The binder covers a patch of helices and exposed strand on its target, putative cell wall binding repeat 2 from Asaccharospora irregularis. The patch is largely nonpolar, with charged side chains around its rim. Every binding outcome here is inferred from computed structures, and nothing has been measured.

Target sequence: MTNAYFIGGQNAISDKVISDIDKITTEDVTKNRVAGKDRADTNAKVIARFYPDANLNSVLVAKSDVLVDALTAGPLASKLQSPVVLMGSNGLSQEQSASLSGKKSPKVYQIGGGINFKSVDKLVDTLK

Starting design, a 64-residue minibinder: DEILEIMNETVKILKEDKKSKGEGVVTLIEISPDGYIHRFTYDIYLDDDDDVVVKLYSSTYKLN

Predicted structure:
Amino acid sequence: MTNAYFIGGQNAISDKVISDIDKITTEDVTKNRVAGKDRADTNAKVIARFYPDANLNSVLVAKSDVLVDALTAGPLASKLQSPVVLMGSNGLSQEQSASLSGKKSPKVYQIGGGINFKSVDKLVDTLK
Amino acid sequence: DEILEIMNETVKILKEDKKSKGEGVVTLIEISPDGYIHRFTYDIYLDDDDDVVVKLYSSTYKLN
Repeated sequence: MTNAYFIGGQNAISDKVISDIDKITTEDVTKNRVAGKDRADTNAKVIARFYPDANLNSVLVAKSDVLVDALTAGPLASKLQSPVVLMGSNGLSQEQSASLSGKKSPKVYQIGGGINFKSVDKLVDTLK
Repeated sequence: DEILEIMNETVKILKEDKKSKGEGVVTLIEISPDGYIHRFTYDIYLDDDDDVVVKLYSSTYKLN
């Protein structure tokens, strides 16, 4: 095991777990936690950390408060090497919008229904 | 190809969710350089033989 990243705060993944995994990795992973103040902020930090390029192949969108849709989007994002945007009921947070600022994508995959169409349209307009 | 991969993975994950029964919806939004937007909404489910079925439900497009 060469390297690892940990998504979420101390309550989700303890520092002890990270330390134990560091014992079996070749790289130092003790600084590889990505967590924000809430789910939207963590999503923004994941996008900023792992998708720094301005030109994306695609973007996936899933409703933030529907667990099955968010869980479905993760494996798909891995196969597409593309970020997941977790869309809240009030649209994107300022932090999420900043993480996507200046990025372009020719495709958006909306996973599941019930996502606010105005918020998706706004995201699409940003990615033009 | 890419769409079929997404649909297969979607069904596999949704099949494990007790509420979904292996059914889902995916919308592909294509964004041309000229701002042309084309939306394809697909219903995805498993038939009686556990084969993945993909059915185009609607397509719409918008000019800037």

The binder's helix lies across target Thr72, Pro75, Leu76, Lys79 and Leu80. Its first strand pairs, backbone to backbone, with the target stretch from Pro106 to Gly112, while its second strand reaches target Asp121 and Val124. Each step edits the running best, initially this starting design.

## Step 1: Glu30→Ile

The bottom line on Glu30→Ile is that predicted binding is unaffected. This position in the binder's first strand only grazes target Pro106 with either side chain, so a nonpolar replacement probably finds little to bury. The starting design stays.

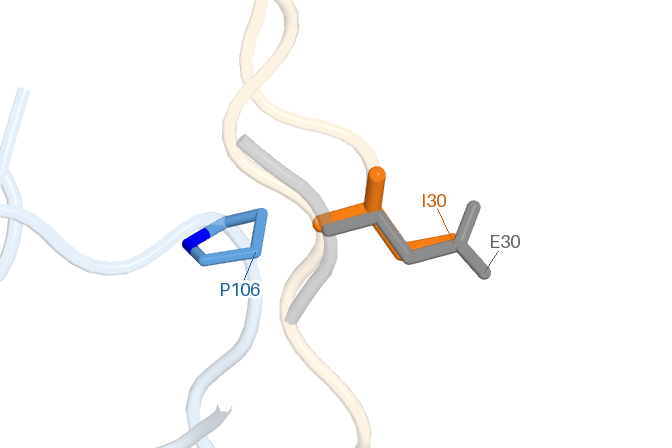
Glu30→Ile beside target Pro106, with the old side chain in gray, the new one in orange and the target in blue. Dashes in these pictures mark polar contacts in a single prediction; the text follows the consensus of the predictions, so the two can differ.

## Step 2: Arg39→His

The modelled interaction between the target and the Arg39→His variant is about the same. In the binder's second strand, arginine forms a salt bridge with target Asp121, whereas the shorter histidine makes no lasting contact. The bridge seems dispensable, and the edit is not kept.

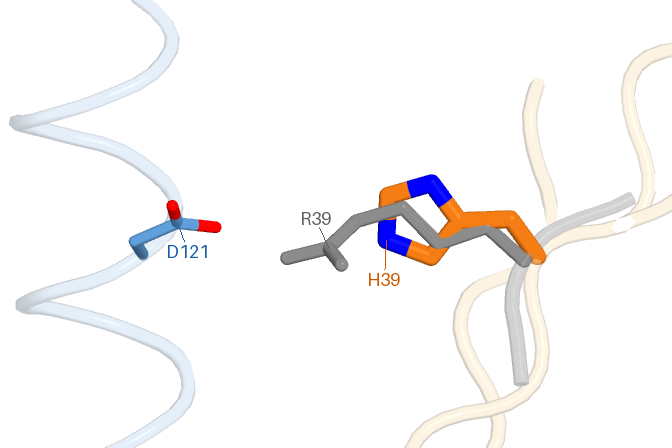
Arg39→His with target Asp121.

## Step 3: Glu9→Asp

For this binder, Glu9→Asp is predicted to be binding-neutral. The shorter acid on the helix stops resting against target Leu76 and Lys79 but keeps the salt bridge to that lysine, which may be enough here. Glu9 stays.

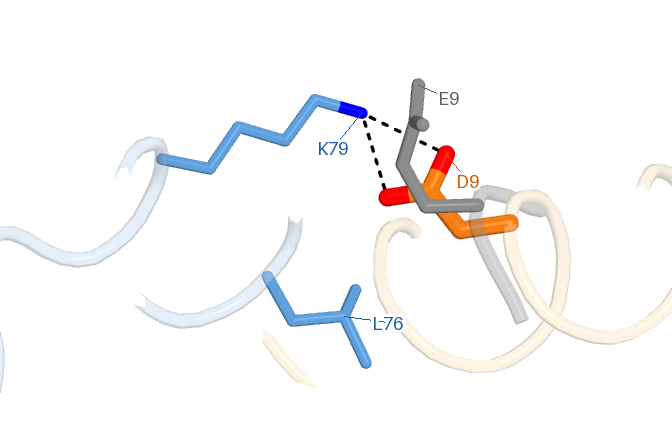
Glu9→Asp with target Leu76 and Lys79.

## Step 4: Leu28→Tyr

Computed binding by the Leu28→Tyr variant resembles that of the running best. Both side chains lie against target Lys107 and Tyr109 from the first strand. Contacts appear elsewhere while binder Glu2 loses its salt bridge to target Lys107, so gains and losses may cancel. Leu28 remains.

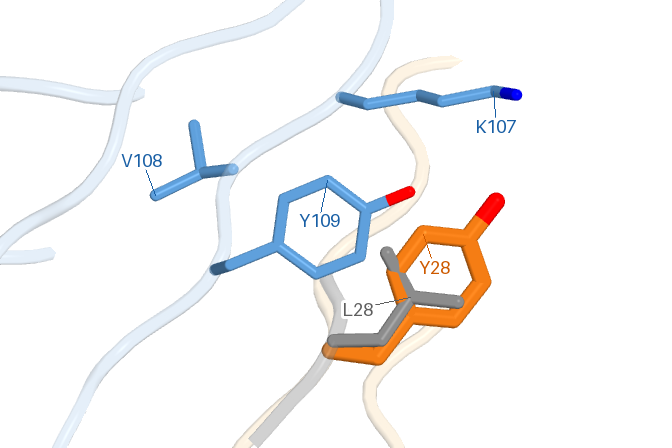
Leu28→Tyr with target Lys107, Val108 and Tyr109.

## Step 5: Glu5→Leu

The binder is changed by Glu5→Leu, and predicted binding improves. The helix glutamate only brushes target Leu76, but leucine settles against Leu76, Lys79 and Leu80. A nonpolar side chain plausibly suits those leucines and the lysine's hydrocarbon stem better than an acid does. Binder Tyr61 also gains contact with target Asp121. This becomes the running best.

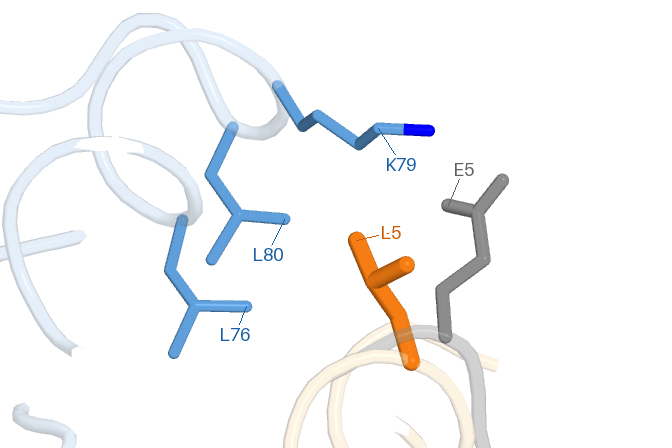
Glu5→Leu with target Leu76, Lys79 and Leu80.

## Step 6: Ile6→Phe + Ile31→Pro + Tyr61→Lys

As a variant of the running best, Ile6→Phe + Ile31→Pro + Tyr61→Lys is predicted to be a far weaker binder. It cannot be placed reliably on the target, so its contacts are unknown.

Beforehand, binder Ile6 sits against target Leu76, Leu80 and Tyr109. Binder Ile31 makes a backbone hydrogen bond with target Pro106, and binder Tyr61 touches target Phe117 and hydrogen-bonds to Asp121. Three parts of the interface change together, so no single edit can be blamed. All are dropped.

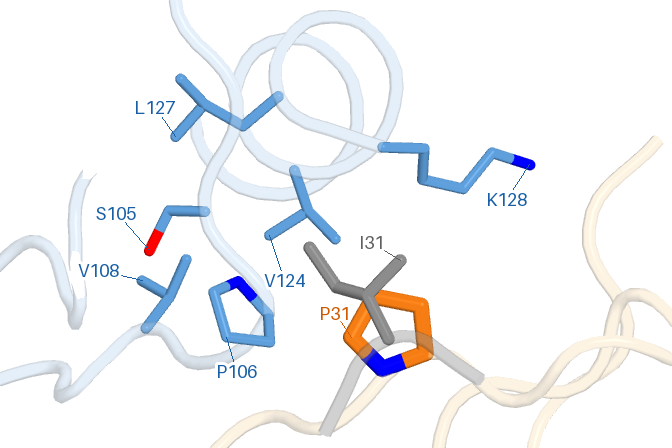
Ile31→Pro with target Pro106, Val108, Val124, Leu127 and Lys128.

## Step 7: Val25→Thr

For Val25→Thr, the bottom line is no real change in expected binding. Threonine has nearly valine's shape, and it preserves both the backbone hydrogen bond and the close fit with target Gly112 at this end of the first strand. Val25 stays.

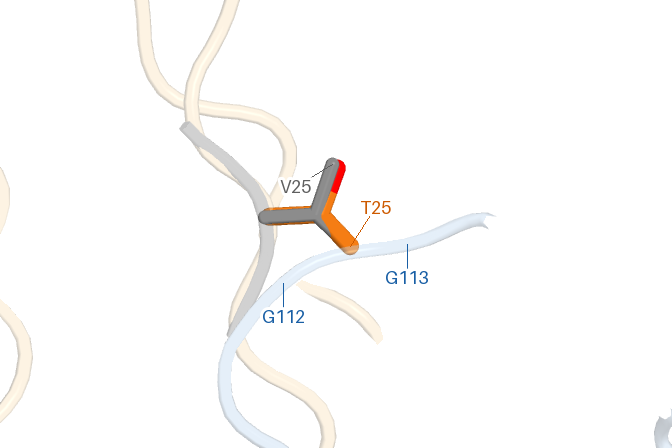
Val25→Thr with target Gly112 and Gly113.

## Step 8: Ile13→Thr

The predicted interaction between the target and the Ile13→Thr variant is essentially unchanged. Isoleucine leans from the helix onto target Thr72, while threonine hydrogen-bonds to it and touches target Val68. The exchange looks even, and the running best stands.

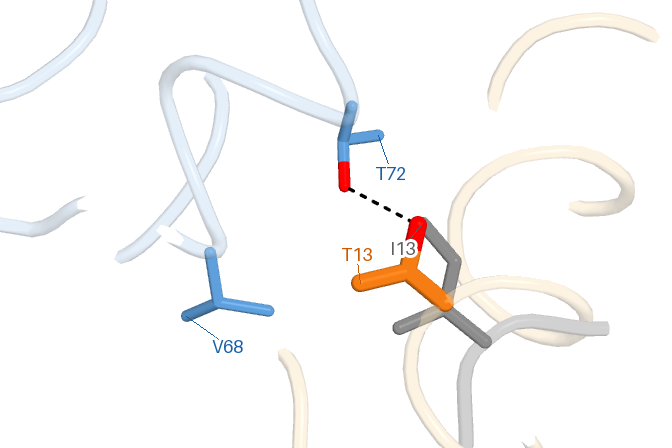
Ile13→Thr with target Val68 and Thr72.

## Step 9: Val52→Pro

For this binder, Val52→Pro is computed to be binding-neutral. Proline often disrupts strands, but neither residue at this third-strand position makes sustained contact with the target, which may explain the tolerance. It is not adopted.

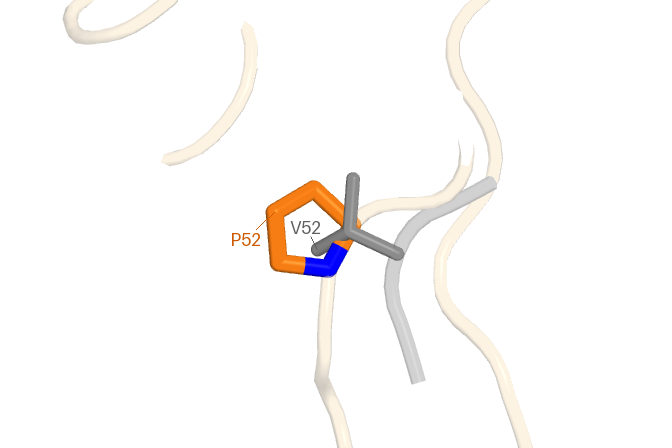
Val52→Pro, with no target residue near enough to draw.

## Step 10: Ile6→Val + Ile13→Thr + Ser20→Thr

Predicted binding by the Ile6→Val + Ile13→Thr + Ser20→Thr variant far surpasses that of the running best. Binder Val6 retains target Leu76 and Tyr109 but lets go of Leu80. Binder Thr13 swaps nonpolar contact with target Thr72 for a hydrogen bond, and Thr20, in a binder loop, skims target Val68 where serine had no regular partner.

The helix seems to reseat. Binder Glu9 gains target Thr72 and Pro75, binder Glu2 hydrogen-bonds to target Asn57, and binder Leu5 eases away from target Leu76 and Leu80. Ile13→Thr was neutral alone, so the gain presumably needs at least one of the other edits. All three carry forward.

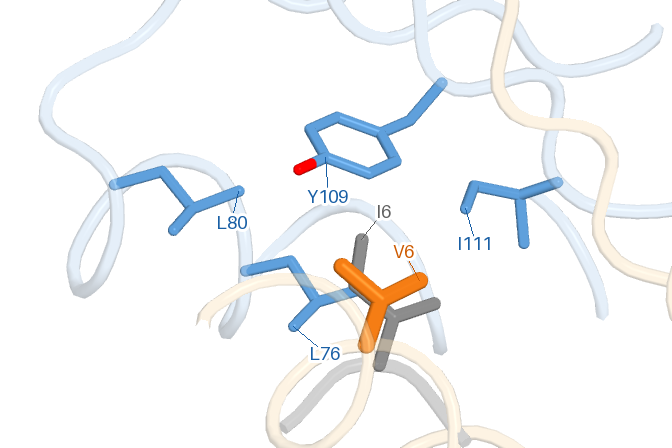
Ile6→Val with target Leu76, Leu80, Tyr109 and Ile111.

## Step 11: Ile3→Phe + Glu9→Asp + Leu63→Ala

The binder is changed by Ile3→Phe + Glu9→Asp + Leu63→Ala, and a large impairment of modelled binding follows. On the helix, Phe3 holds target Tyr109 more loosely than isoleucine did. Binder Asp9 loses the salt bridge to target Lys79 and the fit against Pro75 and Leu76, only grazing Thr72. Binder Thr13 also loses its hydrogen bond.

In the binder's tail, Ala63 touches target Lys128 instead of leucine's partners Asp121, Val124 and Asp125. Glu9→Asp was tolerated on the starting design, but its share of this loss is unknown. None is kept.

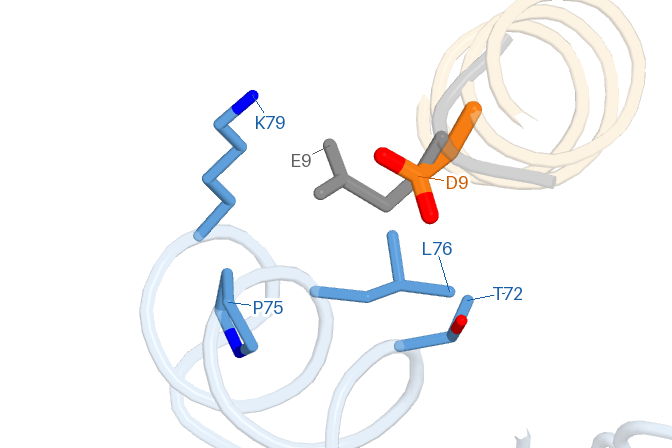
Glu9→Asp with target Thr72, Pro75, Leu76 and Lys79.

## Step 12: Ile31→Pro

As a variant of the running best, Ile31→Pro is expected to bind more weakly. Proline has no backbone NH to donate, and the hydrogen bond with target Pro106 disappears. Contact with target Val124 and Lys128 survives, but Pro106 and Leu127 slip away. Fraying this end of the strand pairing is the likely cost, and may have contributed in step 6. Ile31 stays.

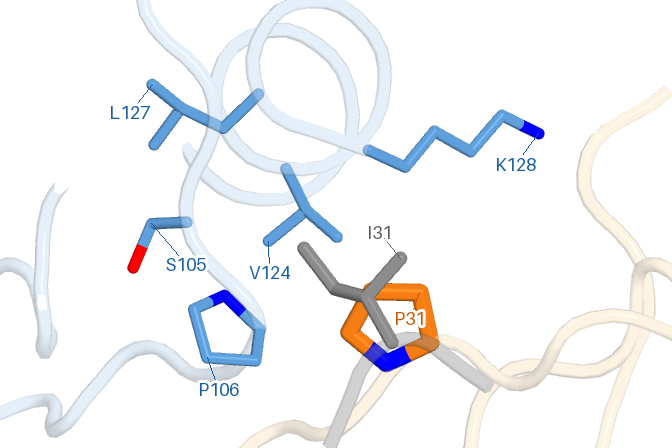
Ile31→Pro with target Pro106, Val124, Leu127 and Lys128.

## Step 13: Glu2→Asp

The bottom line on Glu2→Asp is that computed binding holds level. At the start of the helix, glutamate forms a salt bridge with target Lys107 and hydrogen bonds with target Asn57 and Tyr109. Aspartate keeps only a contact with target Leu80. These polar links apparently add little, perhaps because water competes for them. Glu2 remains.

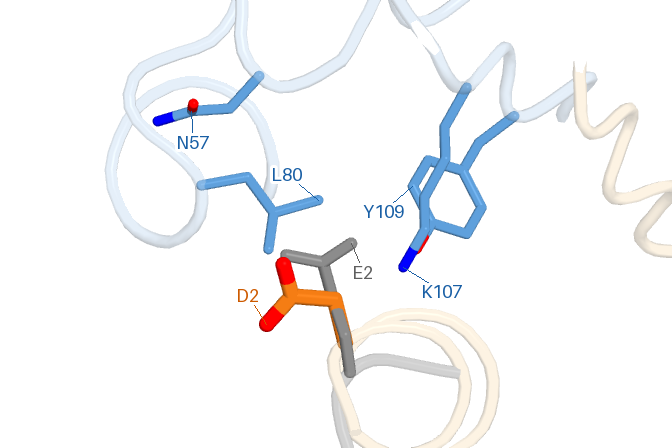
Glu2→Asp with target Asn57, Leu80, Lys107 and Tyr109.

## Step 14: Glu9→Gln

The interaction between the target and the Glu9→Gln variant is predicted to be much as before. Glutamine has the same reach, still covers target Thr72, Pro75 and Leu76, and replaces the salt bridge to Lys79 with a hydrogen bond. The charge therefore seems optional. The running best stands.

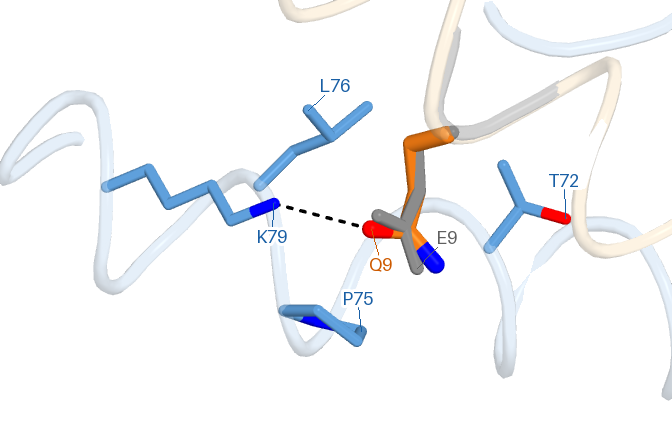
Glu9→Gln with target Thr72, Pro75, Leu76 and Lys79.

## Step 15: Arg39→Tyr

For this binder, Arg39→Tyr hinders predicted binding. Arginine by now only skirts target Gln110, Phe117 and Val120. Tyrosine gains a hydrogen bond to target Asp121, but binder Tyr61 loses its own, and binder Leu63 comes off target Asp121 and Val124. Since histidine was tolerated earlier, the larger ring may be crowding these neighbors. Arg39 stays.

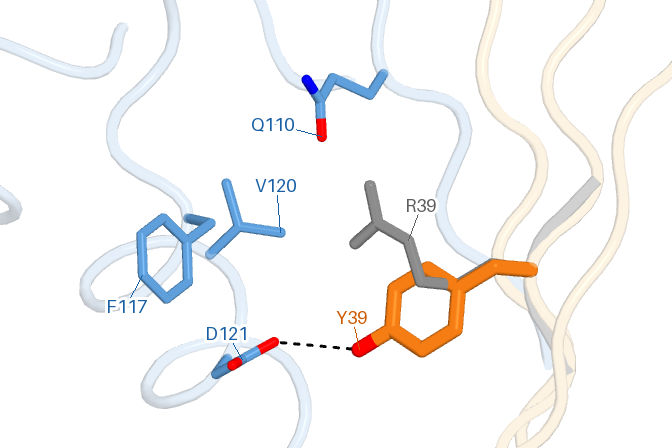
Arg39→Tyr with target Gln110, Phe117, Val120 and Asp121.

## Step 16: Val25→Ala

Modelled binding by the Val25→Ala variant trails that of the running best. The backbone hydrogen bond with target Gly112 persists, but the snug contact is gone. Threonine kept that contact and was neutral, which suggests alanine is too small to cover the glycine. The edit is dropped.

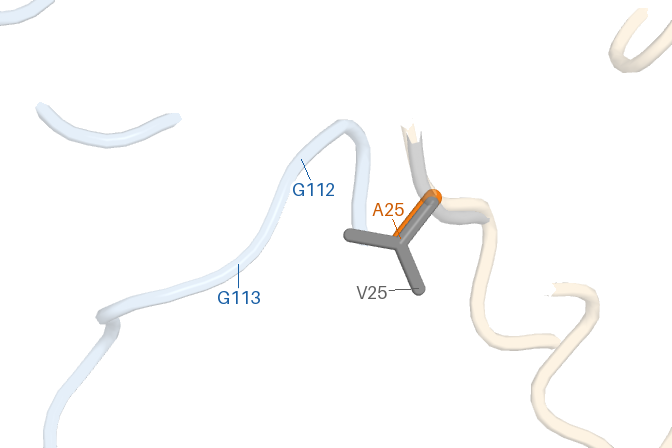
Val25→Ala with target Gly112 and Gly113.

## Step 17: Leu5→Glu + Thr13→Ile + Val25→Arg

The binder is changed by Leu5→Glu + Thr13→Ile + Val25→Arg, and predicted binding declines. Binder Glu5 rests on target Lys79, where leucine lightly touched Leu76 and Leu80. Binder Ile13 meets target Thr72 without the hydrogen bond, and binder Glu9 loses hold of that threonine. Binder Arg25 preserves valine's interactions with target Gly112. Undoing two adopted helix edits is a plausible cause, though arginine cannot be cleared. None carries forward.

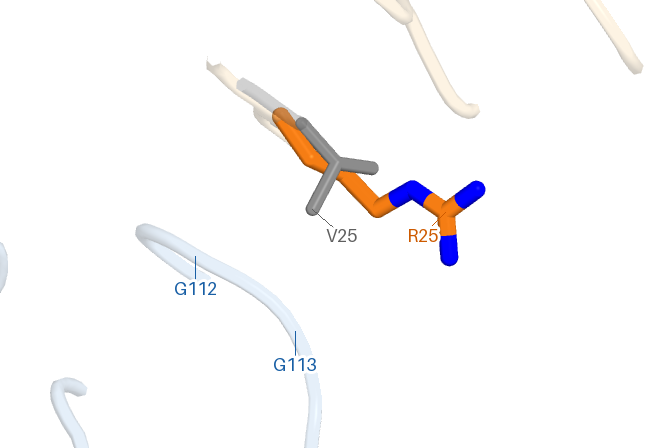
Val25→Arg with target Gly112 and Gly113.

## Step 18: Thr10→Val

As a variant of the running best, Thr10→Val is computed to be a stronger binder. Both helix side chains lightly touch target Thr72, but valine also just reaches target Ile111, which binder Val26 now contacts too. Replacing a hydroxyl with a methyl probably suits this nonpolar spot, although the contact changes are modest. This becomes the running best.

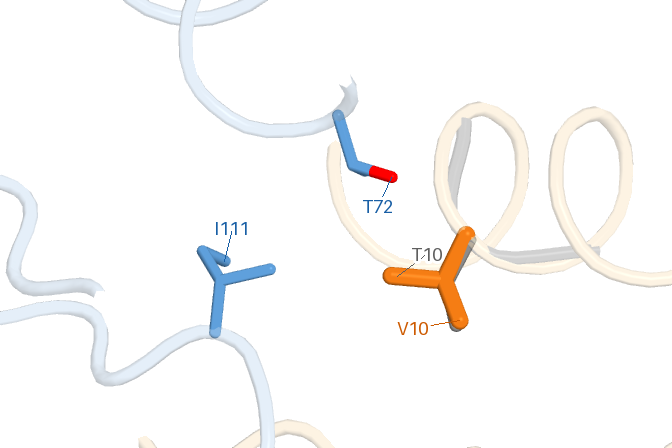
Thr10→Val with target Thr72 and Ile111.

## Step 19: Ile3→Phe

The bottom line on Ile3→Phe is poorer predicted binding. Isoleucine fits against target Tyr109, whereas phenylalanine only glances off it, and binder Leu5 loses target Lys79. The rigid ring may seat this end of the helix badly, which could also account for part of step 11. Ile3 stays.

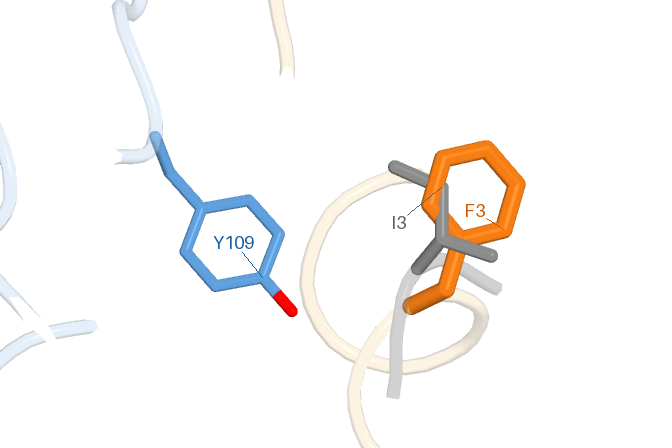
Ile3→Phe with target Tyr109.

## What this target wants

The best design overall comes from step 18 and carries Glu5→Leu + Ile6→Val + Thr10→Val + Ile13→Thr + Ser20→Thr. It is predicted to bind far better than the starting design, with a confidently modelled interface.

Final design: DEILLVMNEVVKTLKEDKKTKGEGVVTLIEISPDGYIHRFTYDIYLDDDDDVVVKLYSSTYKLN

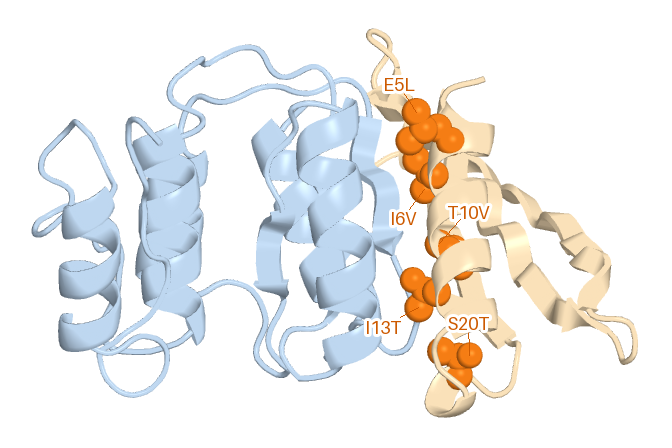
The final complex, with the target in pale blue, the binder in pale orange and the side chains that differ from the start as orange spheres.

On the binder's helix, the predictions favor aliphatic side chains at positions 3, 5, 6 and 10, facing target Leu76, Lys79, Tyr109 and Ile111. Position 9 accepts glutamate or glutamine, both long enough to reach from target Thr72 to Lys79. Binder Thr13 supplies a hydrogen bond to target Thr72, though it, Val6 and Thr20 show their benefit only as a group.

Along the strand, the predictions favor unbroken backbone pairing through binder positions 25, 27, 29 and 31. Valine or threonine at 25 covers target Gly112, and isoleucines at 29 and 31 meet target Val124. Binder Tyr61 and Leu63 complete the interface around target Asp121 and Val124, and variants that lose those contacts tend to fare worse.

The models argue against phenylalanine at binder position 3, alanine at 25, proline at 31 and tyrosine at 39. Individual salt bridges appear expendable, so this surface seems to reward close nonpolar fit and intact strand pairing more than charge.